Editing a nanobody against an SH3 domain-containing protein

The target is an SH3 domain-containing protein from Alphaproteobacteria: MTGRSIAETARVTAAWTASYTPALRVARGERLSAGGTDPDNPGWRWCVNAEGLGGWLPEGLVVEGRASMAFDSVELTVRAGDLVTLLETHAGWWLCRHADGCVGWVPDANLARTG

The starting nanobody, numbered sequentially along its chain: EVQLQASGGGLVQAGGSLRLSCAASGRTSSTLIMAWFRQAPGKEREFVTAIFWADGSASYTDSVKGRFTISRDNAKNTVYLEMNSLKPEDTAVYYCATSPFFISLDDPEPDDWQYWGQGTQVTVSS

The predicted pose of the binder on its target:
């Protein structure tokens, strides 16, 4: 019998506070100004929407000034010792669900797999 | 690419129940979120519910909370929508959709979803 694995859990090893409020959320096809990168977070590009709100998007998501896919850049604020469920990963970050039901990005460096 | 097949629609009386299925095939490892949308005649397609594939957690629009339940079967790559206490206002074509990336589920826009199934008609008679 073939099926998907149960989602992994991780423990927060060092606190993380969400970097931006409100977080940049982009619609598919949305016009964006692409900015620079951060050498400490390769694979992400700073982008700004028409209202002036900025956020980090996956490198390559913006093509010819428009989002090729929808994306939500919201981060979680978490404390050391919290348990999270790992949902997806990109470029050194994990999309996580916290025990309170909130979903958002957390740096891989702040997490350790349980098990 | 992902193919989605929705099924299970039909005609029921108000207060009745139906179960819809959405089977995914193709590159199913690149699905993150599965959703149901619905479209009544003359209206825009609207969000109903979604489920994260990885952990099975779900989100619902207010008008269906407590009546509809979304679930997934990992072995069959299928999501289900169990609809109870159906009302005439639930009459619509129901579509399943998927997103490979994280997108906000706070009033999701249909145009943000990458892959769509064909619709299945649900008709609730009074």
């Amino acid at each position: 019998m073939t099926g998907r694995s149960i989602a992994e859990t991780a423990r927060v090893t060092a606190a993380w506070t969400a970097s931006y409020t409100p977080a940049l959320r982009v619609a598919r096809g949305e016009r964006l100004s692409a900015g620079g990168t951060d050498p400490d977070n390769p694979g992400w590009r700073w982008c700004v929407n028409a209202e002036g709100l900025g956020g980090w998007l996956p490198e390559g998501l913006v093509v010819e000034g428009r989002a090729s896919m929808a994306f939500d850049s919201v981060e979680l604020t978490v404390r050391a010792g919290d348990l999270v469920t790992l949902l997806e990963t990109h470029a050194g970050w994990w999309l996580c669900r916290h025990a309170d039901g909130c979903v958002g990005w957390v740096p891989d460096a702040n997490l350790a797999r349980t098990g | 690419e992902v193919q989605l097949q929705a099924s299970g629609g039909g005609l029921v009386q108000a207060g009745g129940s139906l179960r819809l299925s959405c089977a995914a095939s193709g590159r199913t490892s690149s699905t993150l979120i599965m959703a149901w949308f619905r479209q009544a005649p003359g209206k825009e397609r609207e969000f109903v519910t979604a489920i994260f594939w990885a952990d099975g957690s779900a989100s619902y629009t207010d008008s269906v909370k407590g009546r509809f339940t979304i679930s997934r079967d990992n072995a069959k790559n299928t999501v289900y929508l169990e609809m109870n206490s159906l009302k005439p206002e639930d009459t619509a074509v129901y579509y399943c959709a998927t997103s490979p990336f994280f997108i906000s589920l706070d009033d999701p826009e249909p145009d943000d979803w990458q892959y769509w199934g064909q619709g299945t008609q649900v008709t609730v008679s009074s």

All structures and binding outcomes here are computed, and none comes from an experiment.

Problem. What does T31->L/Q114->D, in the binder's CDR1 and CDR3 loops, do to the starting design?

Solution. Predicted binding is greatly reduced, and the edits are dropped. Binder T31 hydrogen-bonds to target R4, which a leucine side chain cannot do, and binder Q114 rests against target M69. The variant has no reliable placement, so its contacts are unknown.

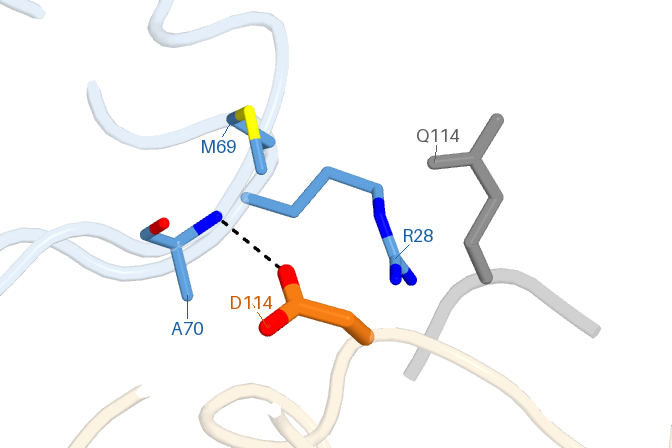
Q114->D, with the old side chain gray, the new one orange, and target R28, M69 and A70 blue. Here and below, any dashes link polar atoms that lie close in one sampled model; the text counts only contacts that most of the models share.

Problem. How does T31->I/S57->H/I103->G, spanning all three CDRs, fare?

Solution. Computed binding falls sharply, and the starting design stays. The original side chains meet target R4, R97 and A70, respectively. Glycine leaves nothing to cover A70 and may loosen CDR3, but no dependable structure confirms this.

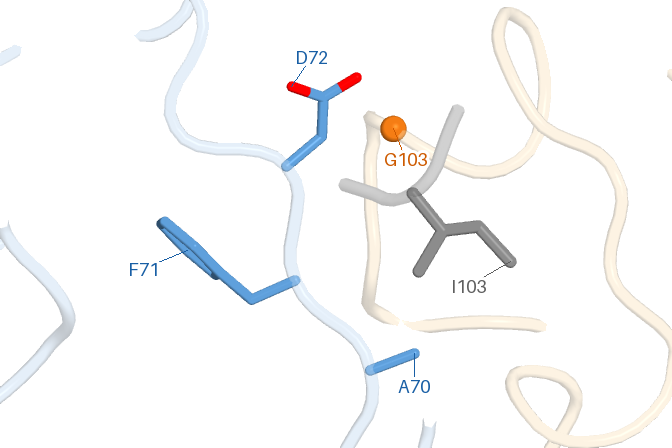
I103->G, overlaid on the earlier pose, near target A70, F71 and D72.

Problem. What follows from F102->L/I103->S/D112->S, all in CDR3?

Solution. A large predicted loss rules it out, with no clear binding position. Binder F102 ordinarily lies against target D72, V74, L95 and V103, while binder I103 and D112 both touch target A70. Reduced hydrophobic coverage is a plausible cause.

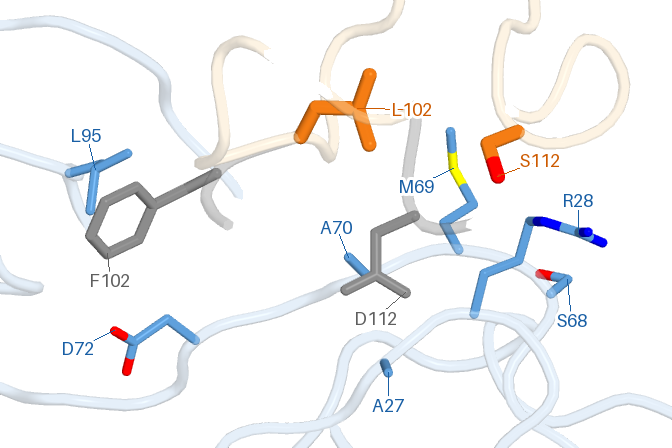
F102->L/D112->S with target A27, R28, A70, D72 and L95.

Problem. What happens with A54->V/F101->L, in CDR2 and CDR3?

Solution. Predicted binding is greatly improved, making this the best design so far. V54 keeps alanine's contact with target L87 and also reaches target A7, perhaps filling spare hydrophobic space. L101 meets target M69 and F71 as phenylalanine does, while binder framework residue N74 leaves target R4. Both edits carry forward, and neither can be credited alone.

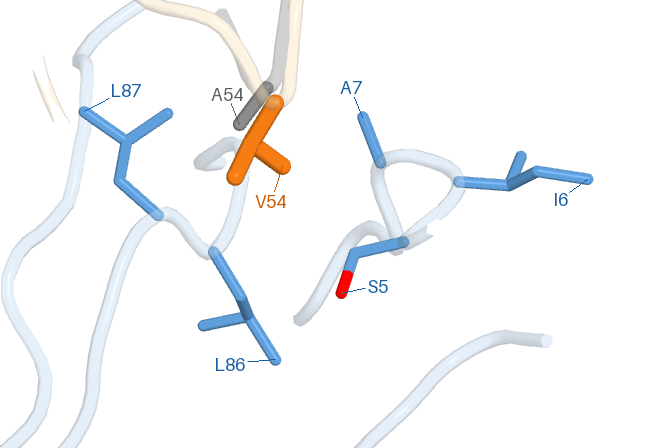
A54->V beside target A7 and L87.

Problem. How does the CDR1 pair T31->I/L32->F compare with the best design so far?

Solution. Computed binding goes far down, so the pair is discarded. Beforehand, binder T31 has no stable contact and binder L32 only grazes target L87, E88 and L95. These contacts do not explain the loss, and the variant cannot be placed reliably.

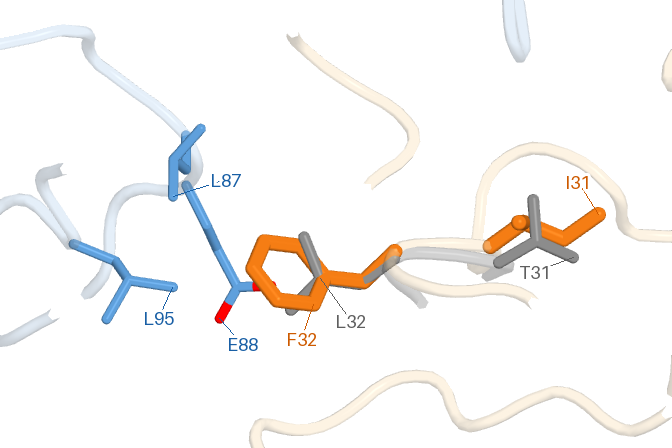
T31->I/L32->F, overlaid on the earlier pose, with target L87, E88 and L95.

Problem. What is the effect of L101->T/F102->Y in CDR3?

Solution. The predicted loss is large, and neither edit is kept. Threonine offers target M69 and F71 less nonpolar surface, and tyrosine brings a hydroxyl toward target V74, L95 and V103. Polarity may suit these patches poorly, though the new geometry is uncertain.

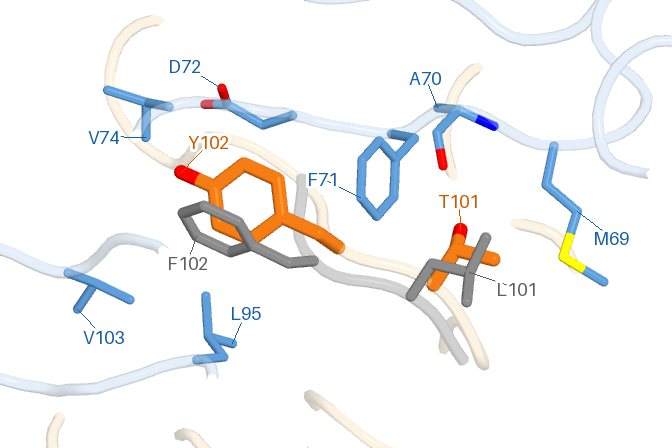
L101->T/F102->Y, overlaid on the earlier pose, with target M69, F71, V74 and L95.

Problem. What does L32->F/S57->V/S99->Q, with an edit in each CDR, do?

Solution. It brings a predicted gain and becomes the best design so far. The larger F32 settles against target L87, E88 and L95, and Q99 reaches the backbone of target A70 with a hydrogen bond that serine lacks. V57 still touches target R97 but gives up its hydrogen bond. Binder N74 returns to target R4, and binder S104 leaves target R25. All three edits carry forward, their separate contributions unknown.

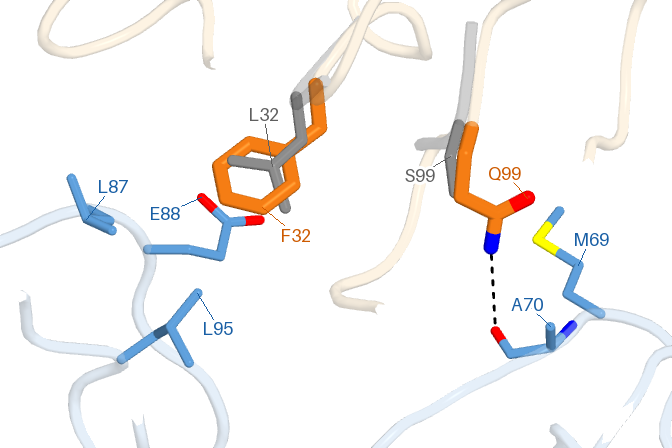
L32->F/S99->Q with target A70, L87, E88 and L95.

Problem. Where does D55->Y/Q99->V, in CDR2 and CDR3, lead?

Solution. Predicted binding is much reduced, and the variant is set aside. Tyrosine cannot reproduce binder D55's salt bridge to target R97, nor valine the side-chain hydrogen bond to target A70. Either could matter, and no trustworthy complex emerges.

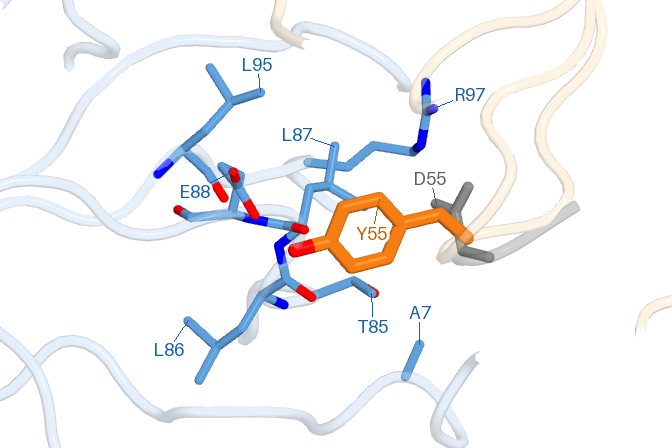
D55->Y, overlaid on the earlier pose, near target L87 and R97.

Problem. How does F32->V/W53->I/F102->I, replacing an aromatic residue in each CDR, fare?

Solution. Computed binding drops steeply, so the rings stay. V32 retains only target E88. I53 loses target R4, as do binder T28, T31 and N74. I102 keeps the backbone hydrogen bond to target D72 but trades target V74 for W105. The smaller, branched side chains probably cover these surfaces less well.

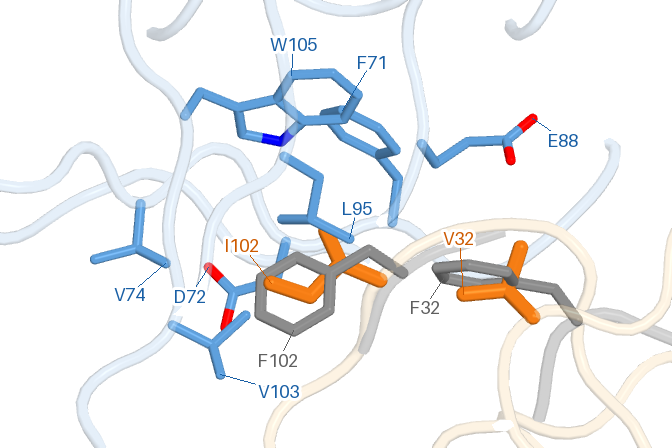
F32->V/F102->I with target D72, V74, E88, L95 and W105.

Problem. What comes of T31->K/V54->W/F102->H, again across the three CDRs?

Solution. A large predicted loss excludes it. Lysine brings positive charge near target R4, tryptophan may crowd target A7 and L87, and histidine is more polar than phenylalanine beside target L95 and V103. Without a settled structure, these remain possible causes only.

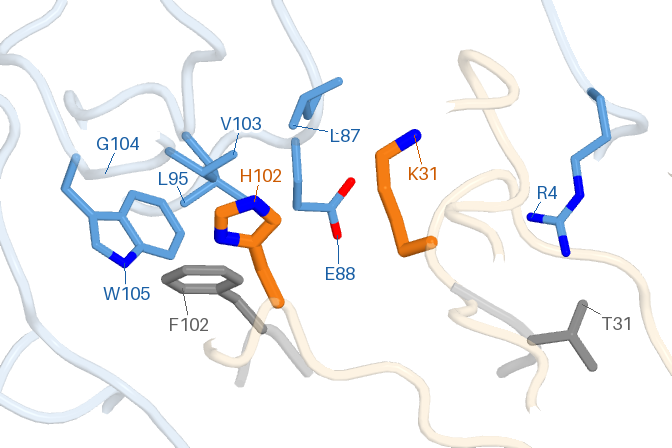
T31->K/F102->H, overlaid on the earlier pose, with target R4, L95 and V103.

Problem. What does D111->E/Q114->N in CDR3 change?

Solution. Predicted binding is reduced, and the edits are left behind. Binder D111's backbone hydrogen bond to target R28 fades to a glancing contact, the shorter N114 scarcely reaches target M69, and binder F52 slips off target L87. The chemical groups are conserved, which suggests that side-chain length matters.

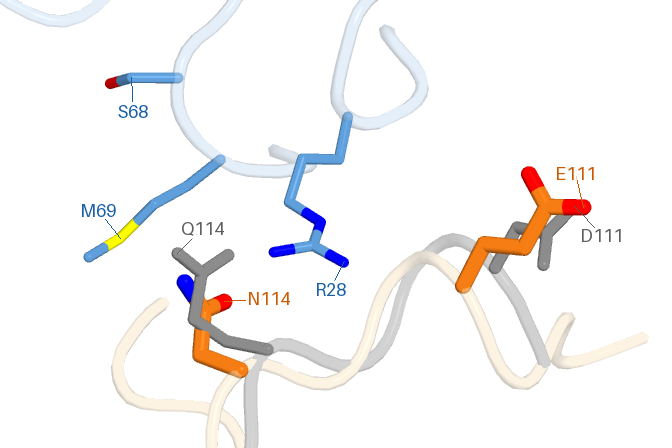
D111->E/Q114->N beside target R28, S68 and M69.

Problem. How does Q99->A/Q114->L, also in CDR3, compare?

Solution. Computed binding goes down, and both glutamines stay. L114 touches target M69 and R28, binder S104 meets target R25, and binder D106 forms a salt bridge with that arginine. Alanine, however, loses the hydrogen bond to target A70, which may outweigh the additions.

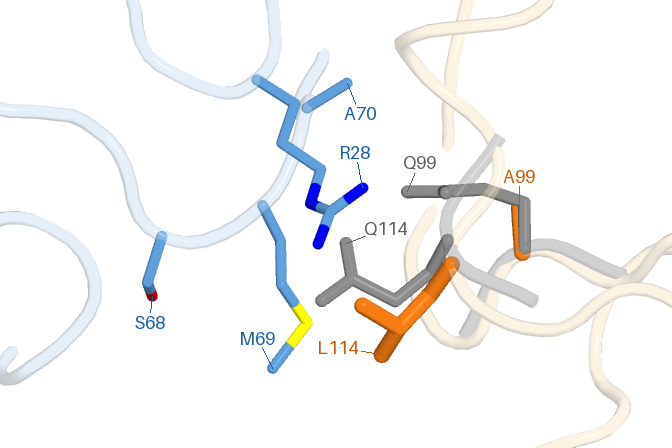
Q99->A/Q114->L with target R28, M69 and A70.

Problem. What happens with V57->L/S104->F/D112->S, in CDR2 and CDR3?

Solution. Predicted binding is greatly reduced, and nothing carries forward. Binder V57 lies against target R97, and binder S104 just brushes target R25 and D72, so larger residues might crowd them. Serine may also shed binder D112's contacts with target A27, R28 and A70, but the placement is too uncertain to tell.

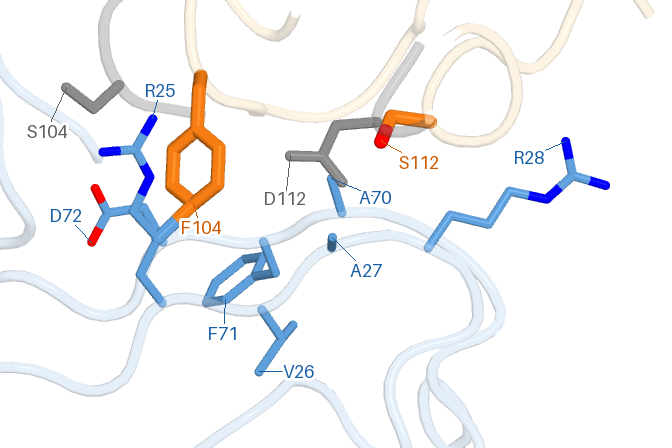
S104->F/D112->S with target R25, A27, R28, A70 and D72.

Problem. What results from F52->L/L101->R, in CDR2 and CDR3?

Solution. The variant takes a large predicted loss and is dropped. R101 keeps target M69 and F71, reaches target P58 and forms a salt bridge with target E88. Yet L52 only skims target L87, and binder Q114 leaves M69. Lost packing, or the cost of burying a charge, may exceed what the bridge supplies.

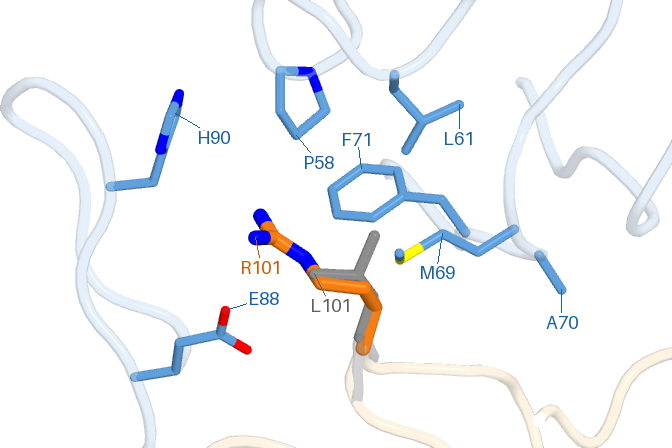
L101->R among target P58, M69, F71 and E88.

Problem. How does W53->D/F102->L, in the same loops, fare?

Solution. Computed binding goes down heavily, so both aromatics remain. The edits remove the ring lying against target R4 and the ring covering target V74, L95 and V103. Aspartate might attract arginine but apparently does not compensate, and no convincing complex is predicted.

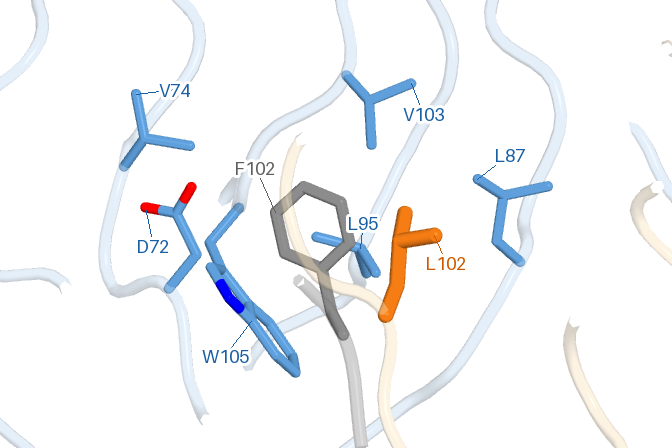
F102->L with target D72, V74, L95 and V103.

Problem. What is the effect of F32->T/Q114->D, in CDR1 and CDR3?

Solution. The predicted loss is large, and the pair is rejected. T32 loses target L87 and L95 and hardly meets E88. D114 adds hydrogen bonds to target R28 and A70, while binder D112 abandons those residues for a salt bridge with target R25. Both the uncovered leucines and the shifted CDR3 contacts could contribute.

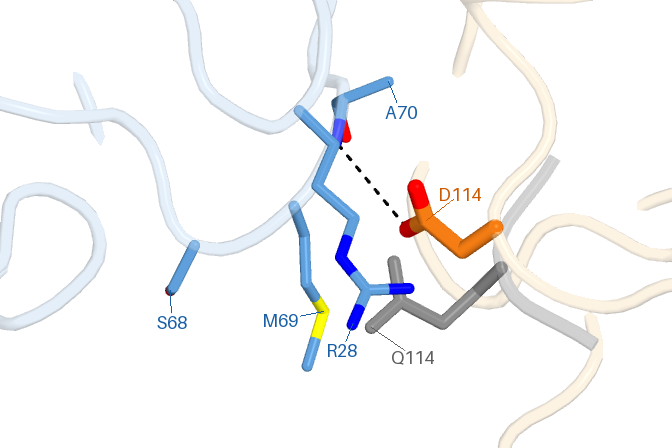
Q114->D beside target R28, M69 and A70.

Problem. What does F32->L/D111->L/D112->S, in CDR1 and CDR3, do?

Solution. Predicted binding is essentially unchanged, and the best design so far stands. Contacts become faint between L32 and target L87, E88 and L95, between L111 and target R28, and between S112 and target A70. Binder D106 gains a salt bridge to target R25 and binder W113 a backbone hydrogen bond to R28, which may compensate.

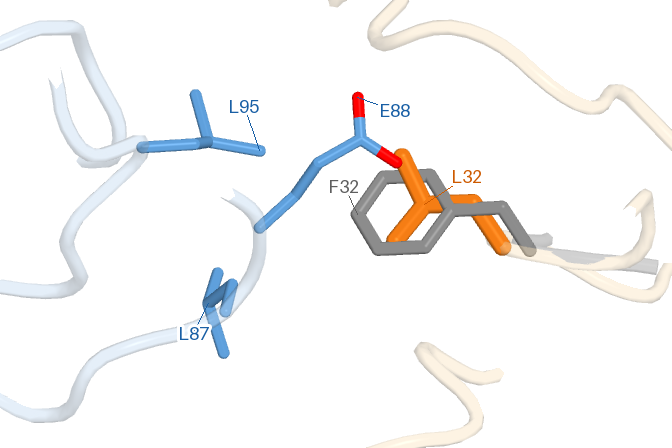
F32->L with target L87, E88 and L95.

The best design overall carries L32->F/A54->V/S57->V/S99->Q/F101->L, with a confidently modelled interface and a large predicted gain over the start: EVQLQASGGGLVQAGGSLRLSCAASGRTSSTFIMAWFRQAPGKEREFVTAIFWVDGVASYTDSVKGRFTISRDNAKNTVYLEMNSLKPEDTAVYYCATQPLFISLDDPEPDDWQYWGQGTQVTVSS

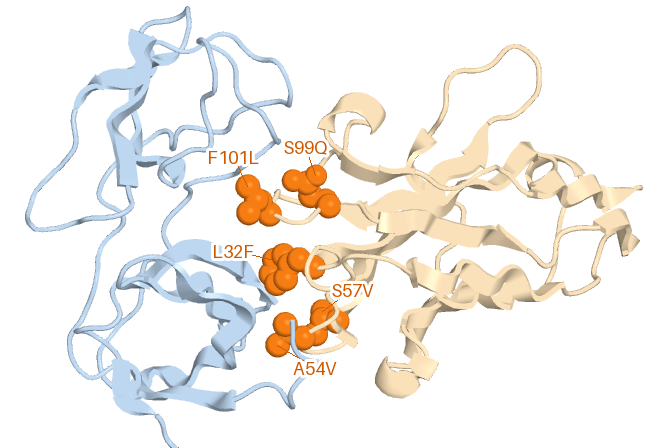
The final complex, with the target pale blue, the binder pale orange and side chains that differ from the start as orange spheres.

The predictions favor hydrophobic coverage supported by well-placed polar contacts, although grouped edits make each preference an inference. In CDR3, they favor F102 against target V74, L95 and V103, with its backbone bonded to target D72. Nonpolar L101 covers target M69 and F71, and I103 covers target A70. Glutamine has the reach to bond to that alanine's backbone from binder position 99 and to touch M69 from position 114.

Around target L87, they favor binder F52, a compact V54, and phenylalanine or leucine at position 32. Binder D55 supplies negative charge for target R97, while binder T31 and W53 offer a hydroxyl and a broad ring to target R4. Binder D111 and D112 appear replaceable in at least one combination. The predictions argue against shrinking the central aromatics, putting polar groups on the hydrophobic patches, or giving up packing to gain a salt bridge.